A nanobody on the basic helices of a Sutterella RNA-directed DNA polymerase

The target is an RNA-directed DNA polymerase from the bacterium Sutterella, shown here as a sequence that may be only one domain of the protein. The binder is a nanobody, a single antibody domain that reaches its target mainly through three loops, CDR1, CDR2 and CDR3. Structures and outcomes alike were computed; nothing was measured. Residues are numbered sequentially along each chain, not by an antibody scheme.

Target sequence: MHRYIIGWFNFYKLAQFKGWAREIDQWIRRRIRMIYWKRWKKIRTKYETLKKRGIDKQKAWEWANTSKKYWRVACSPILHLALGDAFLEKQGWTWIGLAGAPVEWSAC

Starting design: QVQLQESGGGLVQAGGSLRLSCVASGRTDSLYDMVWFRQAPGKERKFVAAIDFGFTDYAESVKGRFTISRDNAKNTVHLQMNSLKPEDTAVYYCHSDDDDTDDEYWGKGTQVTVSS

Here is the predicted structure of the unmutated complex.
């Protein structure tokens, strides 16, 4: 019982740490996407960049003209598609990135 | 509710250095990013540098010459500008936004003039 309880307790601690790291990594990536949106000041630049990133022409125009603020846009499905994790990694962005951490968080 | 104030601008010779500061006051606990923009006369405002939780970012034209840093104890962000060029002449603005309220904040700007 003693060794099992200690093992279970250590496993629980590790699982909590991976969950924490995943949430922080998601928050970091959302902040990175926000900075990209701030860099693309003009509606035209936003539109052309979203199209270049594979966003449908109609959706790219709608989101380029959005009245939503930077932080909200950084959480949007459009920016998740245009500036996904693989793209950000290829650009050289980094985060905690723990091996074995869950990757399927539905929040931003 | 939040006020941003820039300082440290002035006239400097090409090749020289300046250090800009942006002080945030008021309800600042939801302000994570601080971004410097600049605007030359007759030009649009352009991104210069950002500091956020866990990262910094720079416009290509200033990379290697400018360094952004934060003093969290004083709610102050600095922009160290080295190897200044005449094309760096502009009004420099600090910017942030509140994640909770969607409000964005801009300072009044500080003039940087780089002479030949």
């Amino acid at each position: 019982m003693h060794r099992y309880i200690i093992g279970w307790f250590n496993f629980y601690k590790l699982a909590q740490f991976k969950g924490w790291a995943r949430e922080i990594d998601q928050w970091i990536r959302r902040r990175i996407r926000m900075i990209y949106w701030k860099r693309w000041k003009k509606i035209r630049t936003k539109y052309e960049t979203l199209k270049k990133r594979g966003i449908d022409k109609q959706k790219a125009w709608e989101w380029a003209n959005t009245s939503k603020k930077y932080w909200r846009v950084a959480c949007s499905p459009i920016l998740h598609l245009a500036l996904g994790d693989a793209f950000l990694e290829k650009q050289g962005w980094t985060w905690i990135g723990l091996a074995g951490a869950p990757v399927e968080w539905s929040a931003c | 509710q939040v006020q941003l104030q820039e300082s440290g601008g002035g006239l400097v010779q090409a090749g020289g250095s300046l250090r800009l500061s942006c002080v945030a006051s008021g309800r600042t606990d939801s302000l994570y990013d601080m971004v410097w923009f600049r605007q030359a006369p007759g030009k649009e405002r352009k991104f210069v540098a950002a500091i956020d939780f866990g990262f910094t970012d720079y416009a290509e034209s200033v990379k290697g010459r400018f360094t952004i840093s934060r003093d969290n104890a004083k709610n102050t962000v600095h922009l160290q500008m080295n190897s200044l060029k005449p094309e760096d002449t502009a009004v420099y603005y600090c910017h942030s936004d509140d994640d909770d309220t969607d409000d964005e904040y801009w300072g009044k700007g500080t003039q940087v003039t780089v002479s030949s």

In its predicted pose, the starting design lay across a strongly basic helical surface of the target, with arginines and lysines at R31, K38 and R39 and greasy patches at W27, I32 and I35 between them. The binder met this surface with many acidic residues. D33 in CDR1 paired with R31 and K38, D52 and D57 in CDR2 paired with R31 and R39, and D97, D99, D102 and E104 in CDR3 faced K38, R31, R72 and K69. F53 and F55 in CDR2 covered the hydrophobic ground, F53 against W27 and F55 against R31, I32, I35 and W93. From the framework, E44 paired with K42 and F47 lay on I35 and R39. In what follows, each variant is compared with the parent sequence, meaning the best design so far.

The first variant carried Y32→N in CDR1 with F53→Y and F55→M in CDR2. It scored below the starting design, which remained the parent sequence. Y32 had rested on the target's W27 and R31, and the model found no dependable placement for the edited binder, so the new side chains have no contacts to read. Asparagine is smaller than tyrosine and has no aromatic ring, so lost cover over W27 may have contributed, though the three edits cannot be separated here.

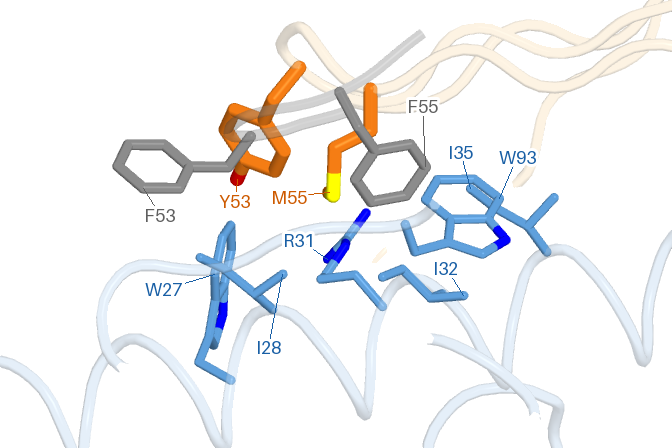
F53→Y and F55→M in CDR2, with the old side chains gray, the new ones orange and the target's W27, I28, R31, I32, I35 and W93 blue. Throughout, dashed lines are the polar contacts of just the one model drawn; the text goes by what most predictions agree on, which may be fewer bonds.

The next variant kept F53→Y and F55→M but paired them with A50→E, also in CDR2, leaving Y32 alone. It scored far above the starting design and became the parent sequence. E50 kept A50's contact with I35 and added a salt bridge to R39, Y53 touched both W27 and R31, and M55 still covered R31, I32 and W93. The binder also shifted, giving up Y32's contacts and D33's bridge to R31. A new negative charge beside R39 is a plausible benefit, but the contrast with the previous variant could equally reflect keeping Y32.

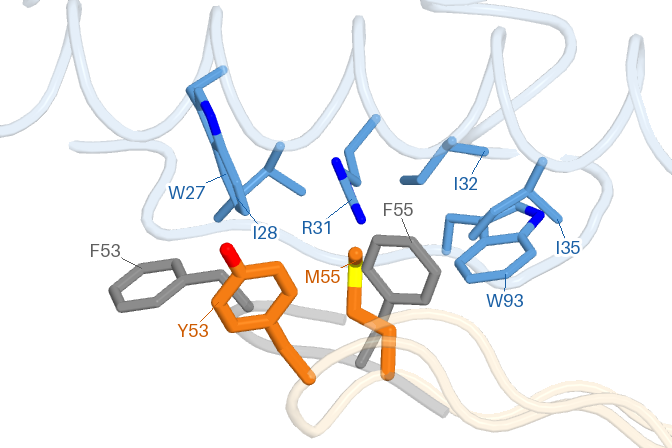
F53→Y and F55→M beside the target's W27, I28, R31, I32, I35 and W93.

Another variant combined E50→M in CDR2 with H95→S and D99→Y in CDR3. It scored far below the parent sequence and was dropped. In the parent, E50 bridged to R39, H95 hydrogen-bonded to K41, and D99 bridged to R31. The edited binder had no trustworthy pose. Two of the three edits replaced an acid facing an arginine with an uncharged side chain, which probably weakened the predicted attraction.

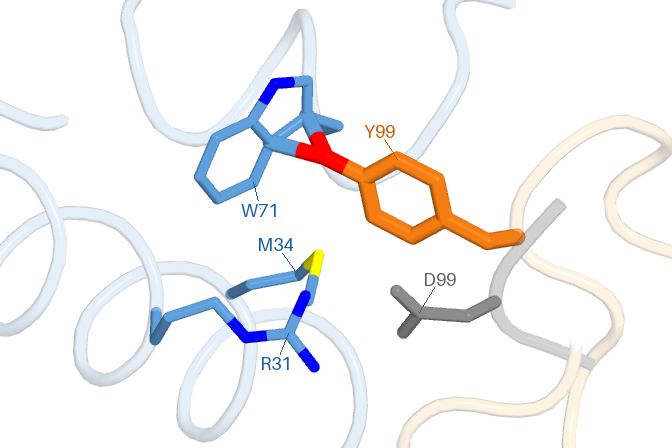
D99→Y in CDR3, near the target's R31, M34 and W71.

Then came E50→A and M55→G in CDR2 with D97→E in CDR3. This variant scored far below the parent sequence, which stayed in place. M55 had covered R31, I32 and W93, while D97 had bridged to K38 and K41 and lain against Y70. No reliable docking was predicted for the replacements. Glycine has no side chain to cover a hydrophobic patch, so M55→G is a reasonable suspect, though not an isolated one.

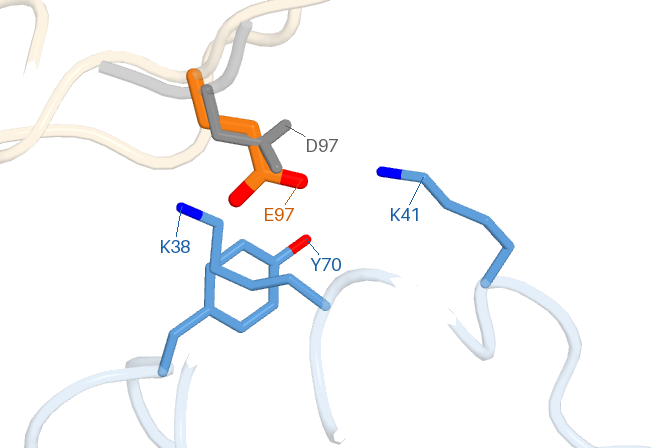
D97→E near the target's K38, K41 and Y70, with the variant laid onto the parent's pose.

D33→E in CDR1, D52→Y in CDR2 and D100→I in CDR3 were tried together. The result scored far below the parent sequence and was not kept. D33 had bridged to K38 and D52 to R31, while D100 made only slight contact with K69. The model could not place the edited binder with confidence. D33→E preserves the negative charge, but D52→Y and D100→I each remove one from a binder facing a basic surface, and that loss may have mattered.

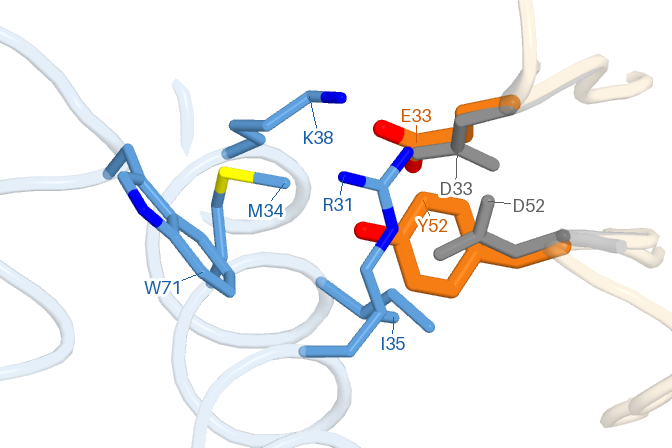
D33→E and D52→Y near the target's R31, M34, I35, K38 and W71, with the variant laid onto the parent's pose.

D33→E returned, now with E50→A in CDR2 and H95→Q in CDR3. This variant scored above the parent sequence and replaced it. E33 held the salt bridge to K38 and gained contact with I35, and Q95 kept the hydrogen bond to K41. A50 had no lasting contact, so the bridge from E50 to R39 was gone, while W106 in the framework now touched K41. The longer acid at position 33 may have helped by reaching both a lysine and a greasy neighbor, but the gain belongs to the three edits together.

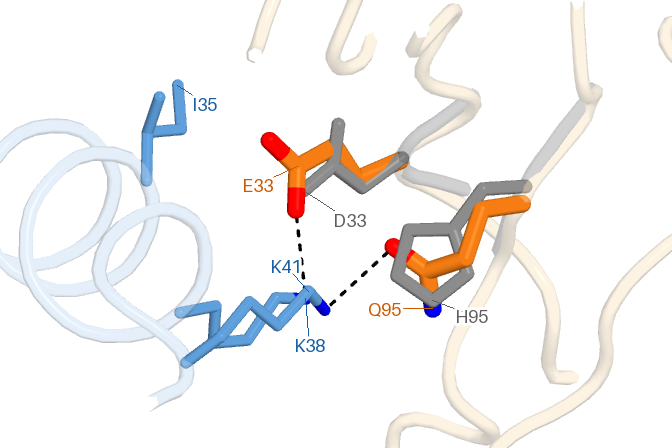
D33→E and H95→Q near the target's I35, K38 and K41.

The following variant changed only CDR2: D52→S, Y53→W and Y58→F. It scored far below the parent sequence and was set aside. D52's bridge to R31 disappeared, leaving S52 with faint contact to I35 and W93, and W53 lost the hold that Y53 had on W27. Position 58 had no steady contact before or after. The binder shifted, and E33 exchanged K38 for R39. Serine carries no charge to offer R31, which probably accounts for part of the drop.

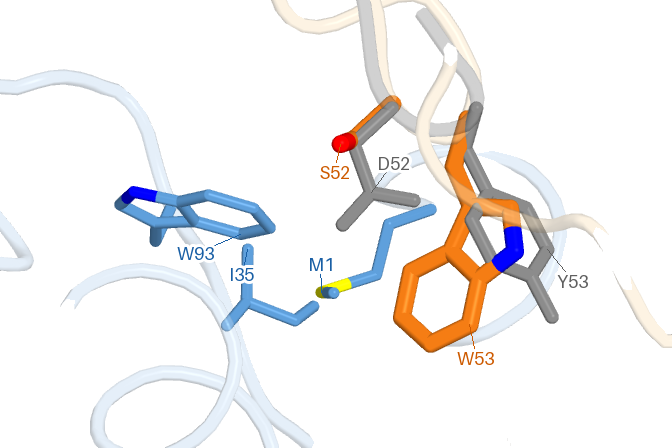
D52→S and Y53→W near the target's M1, I35 and W93, with the parent binder laid onto the variant's pose.

D52→E in CDR2 was joined by Q95→D and D99→Y in CDR3. The outcome again scored far below the parent sequence, which was retained. Before the edits, D52 and D99 both bridged to R31 and Q95 hydrogen-bonded to K41; afterward, no pose could be relied on. Since D52→E and Q95→D leave or add negative charge, the lost charge at D99 is the clearest chemical cost, but the variant does not isolate it.

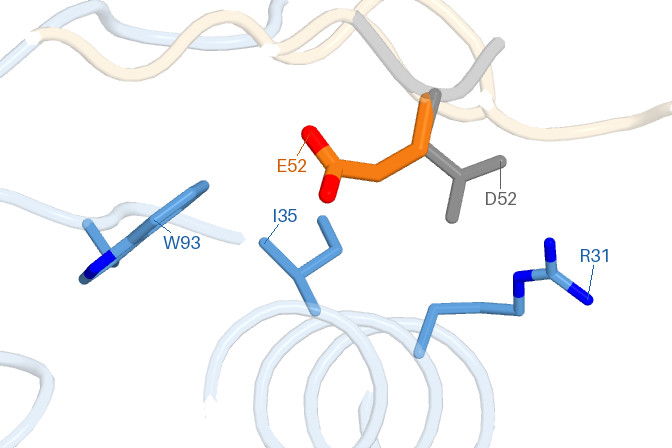
D52→E near the target's R31, I35 and W93, with the variant laid onto the parent's pose.

E33→S in CDR1 was combined with Y53→F and M55→F in CDR2, the last two restoring the starting design's residues. This variant scored far below the parent sequence and was discarded. E33 had bridged to K38, Y53 had covered W27, and M55 had covered R31, I32 and W93. The edited binder was not placed convincingly. Because the starting design had been modelled in contact through both phenylalanines, the lost acid at position 33 may weigh more, though this remains a guess.

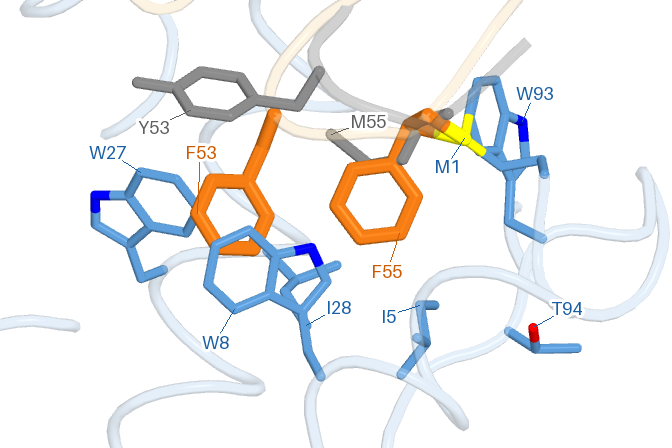
Y53→F and M55→F near the target's M1, I5, W8, W27, I28, W93 and T94.

D57→I in CDR2, D100→E in CDR3 and D102→M in CDR3 formed another variant. It scored far below the parent sequence, so nothing was carried forward. D57 had bridged to R39 and touched W93, and D102 had lain on K69 and Y70 while hydrogen-bonding to Y70's backbone. The model lost confidence in the docking. Isoleucine and methionine are greasy and uncharged, so neither can replace an acid beside basic residues, a likely part of the fall.

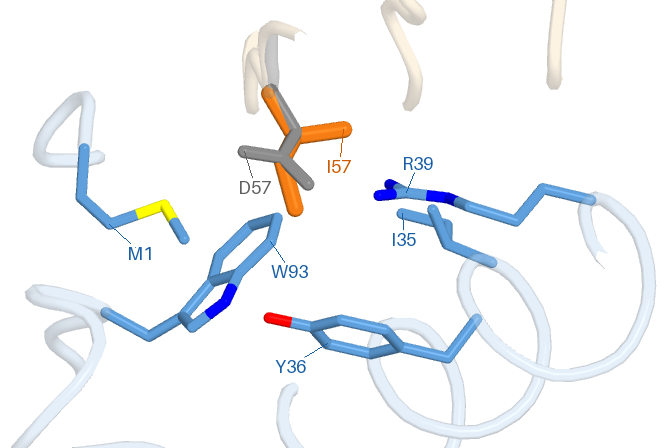
D57→I near the target's M1, I35, Y36, R39 and W93, with the variant laid onto the parent's pose.

The next set was E33→Q in CDR1, Y58→L in CDR2 and D99→G in CDR3. It scored far below the parent sequence, which stood unchanged. E33's bridge to K38 and D99's bridge to R31 were both at stake, whereas Y58 had no steady contact to lose. No firm pose emerged. Glutamine is close to glutamate in size but neutral, so the loss of two negative charges is a sensible partial explanation.

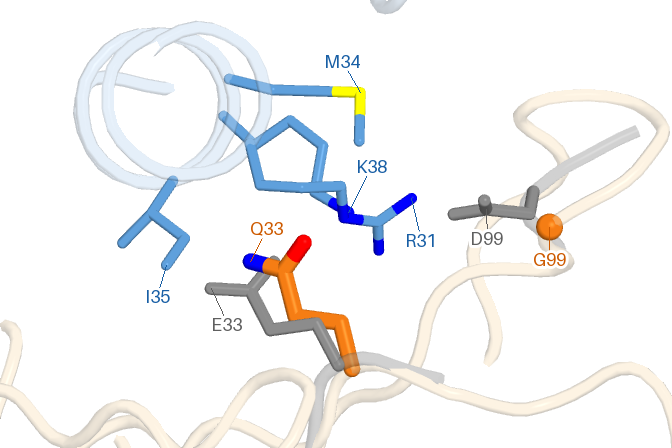
E33→Q and D99→G near the target's R31, M34, I35 and K38, with the variant laid onto the parent's pose.

Y32→F in CDR1, G54→F in CDR2 and D97→E in CDR3 came next. The variant scored far below the parent sequence and was rejected. Y32 made only slight contact with R31, and G54 had no steady contact, while D97 bridged to K38 and lay against K38 and Y70. The model offered no secure placement. Phenylalanine is far bulkier than glycine and glutamate is longer than aspartate, so either could have upset the fit.

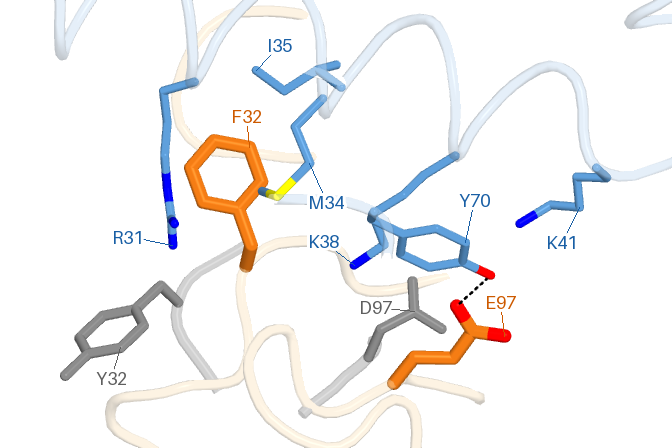
Y32→F and D97→E near the target's R31, M34, I35, K38, K41 and Y70.

A gentler-looking set followed: T56→A in CDR2 with D100→G and T101→S in CDR3. Even so, it scored far below the parent sequence and was not adopted. T56 had brushed W93, and D100 and T101 had brushed K69, all lightly. The docking became uncertain, and these faint contacts do not explain so large a drop.

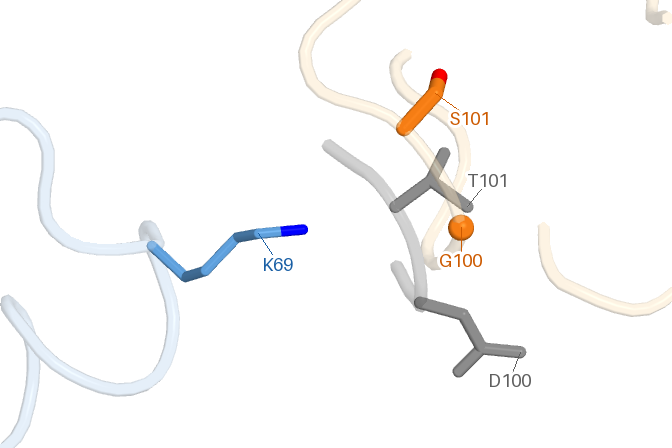
D100→G and T101→S near the target's K69, with the variant laid onto the parent's pose.

M55→G in CDR2 was then paired with Q95→H and D97→E in CDR3. This variant scored far below the parent sequence, which remained. M55's cover over R31, I32 and W93, Q95's hydrogen bond to K41 and D97's bridge to K38 were all replaced by side chains the model could not place reliably. Histidine had served at position 95 in an earlier parent, so the missing side chain at 55 or the longer acid at 97 seems a likelier cause.

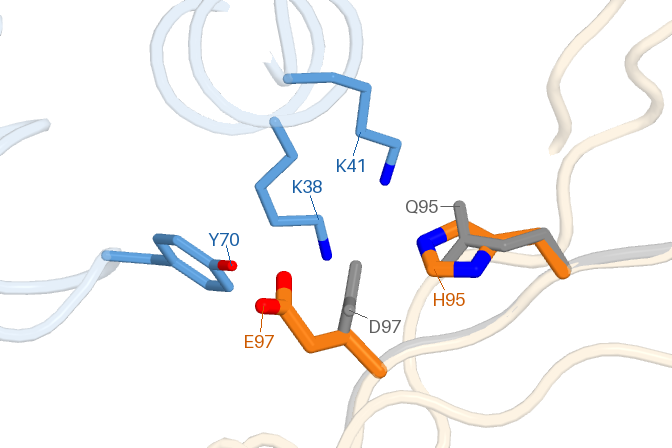
Q95→H and D97→E near the target's K38, K41 and Y70, with the variant laid onto the parent's pose.

E33→T in CDR1, M55→L in CDR2 and D99→E in CDR3 made up a further variant. It scored below the parent sequence and was not kept, though the drop was less severe than most. Here the new contacts could be read: T33 hydrogen-bonded to K38, L55 covered I28, I32, I35 and W93, and E99 bridged to both R31 and K38. D97 lost its packing against K38. Threonine's lack of charge may have cost some attraction to K38, even with E99 nearby.

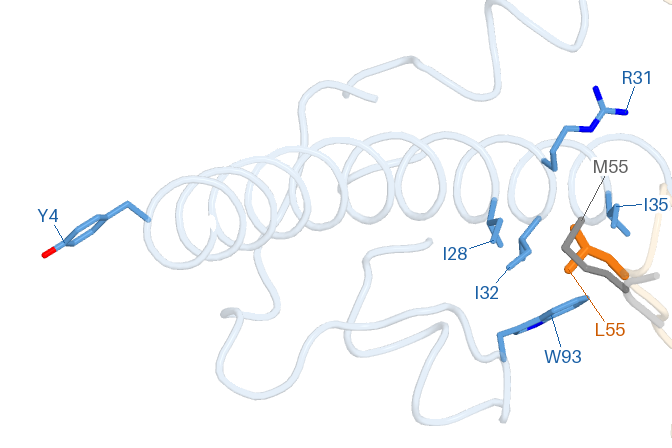
M55→L near the target's Y4, I28, R31, I32, I35 and W93.

G54→F and M55→G in CDR2 were combined with D97→E in CDR3. The variant scored far below the parent sequence, which kept its place. G54 had no steady contact to lose, but M55 had covered R31, I32 and W93, and D97 had held K38 and Y70. No credible pose was found. Moving the bulky side chain from position 55 to 54 probably left the greasy patch poorly covered, although D97→E could also have contributed.

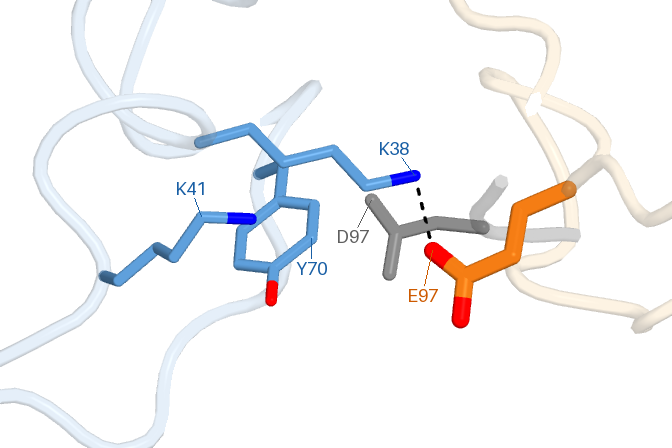
D97→E near the target's K38, K41 and Y70.

The best design overall was therefore the variant that brought in D33→E, E50→A and H95→Q. It differs from the starting design by D33→E, F53→Y, F55→M and H95→Q, since position 50 went from alanine to glutamate and back. It scored far above the start, with a confidently predicted interface.

Final design: QVQLQESGGGLVQAGGSLRLSCVASGRTDSLYEMVWFRQAPGKERKFVAAIDYGMTDYAESVKGRFTISRDNAKNTVHLQMNSLKPEDTAVYYCQSDDDDTDDEYWGKGTQVTVSS

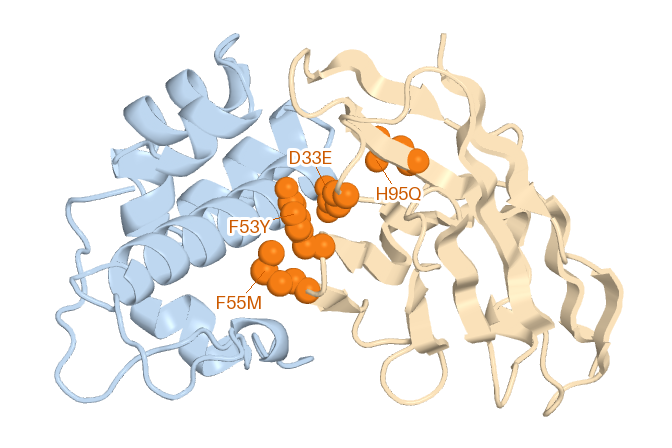
The whole final complex, with the target pale blue, the binder pale orange and the side chains that differ from the start as orange spheres.

What the predictions favor for this target is a set of well-placed acids around a small hydrophobic center. In the binder, D52 and D99 serve R31, E33 and D97 serve K38, D57 serves R39, and D102 serves K69 and Y70. Neutral replacements at 33, 52, 57, 99 and 102 appeared only in variants that scored lower, always alongside other edits. Charge alone may not be enough: D52→E failed in company, and D97→E was present in four variants that fell far below their parents, never by itself. At 33, either acid was compatible with a good design, with glutamate in the best one.

The hydrophobic center needs a side chain with real bulk at 55. Methionine was in the best design, leucine kept contact in a lower-scoring variant, and glycine appeared only in large losses. Tyrosine at 53 suits W27, while tryptophan there lost that contact. At 95, glutamine or histidine can hydrogen-bond to K41; serine and aspartate had no success, though neither was tested alone. Position 50 is more forgiving, since both alanine and glutamate occurred in strong designs.

The main things to avoid are stripping acids from this basic face, emptying position 55 and placing phenylalanine at 54. Caution also extends to 32, 56, 100 and 101, where contacts in the best design are slight but edits came with losses that remain unexplained. E44 and F47 contribute contacts from the framework and were never varied, so the predictions favor leaving them alone without showing what else might work there.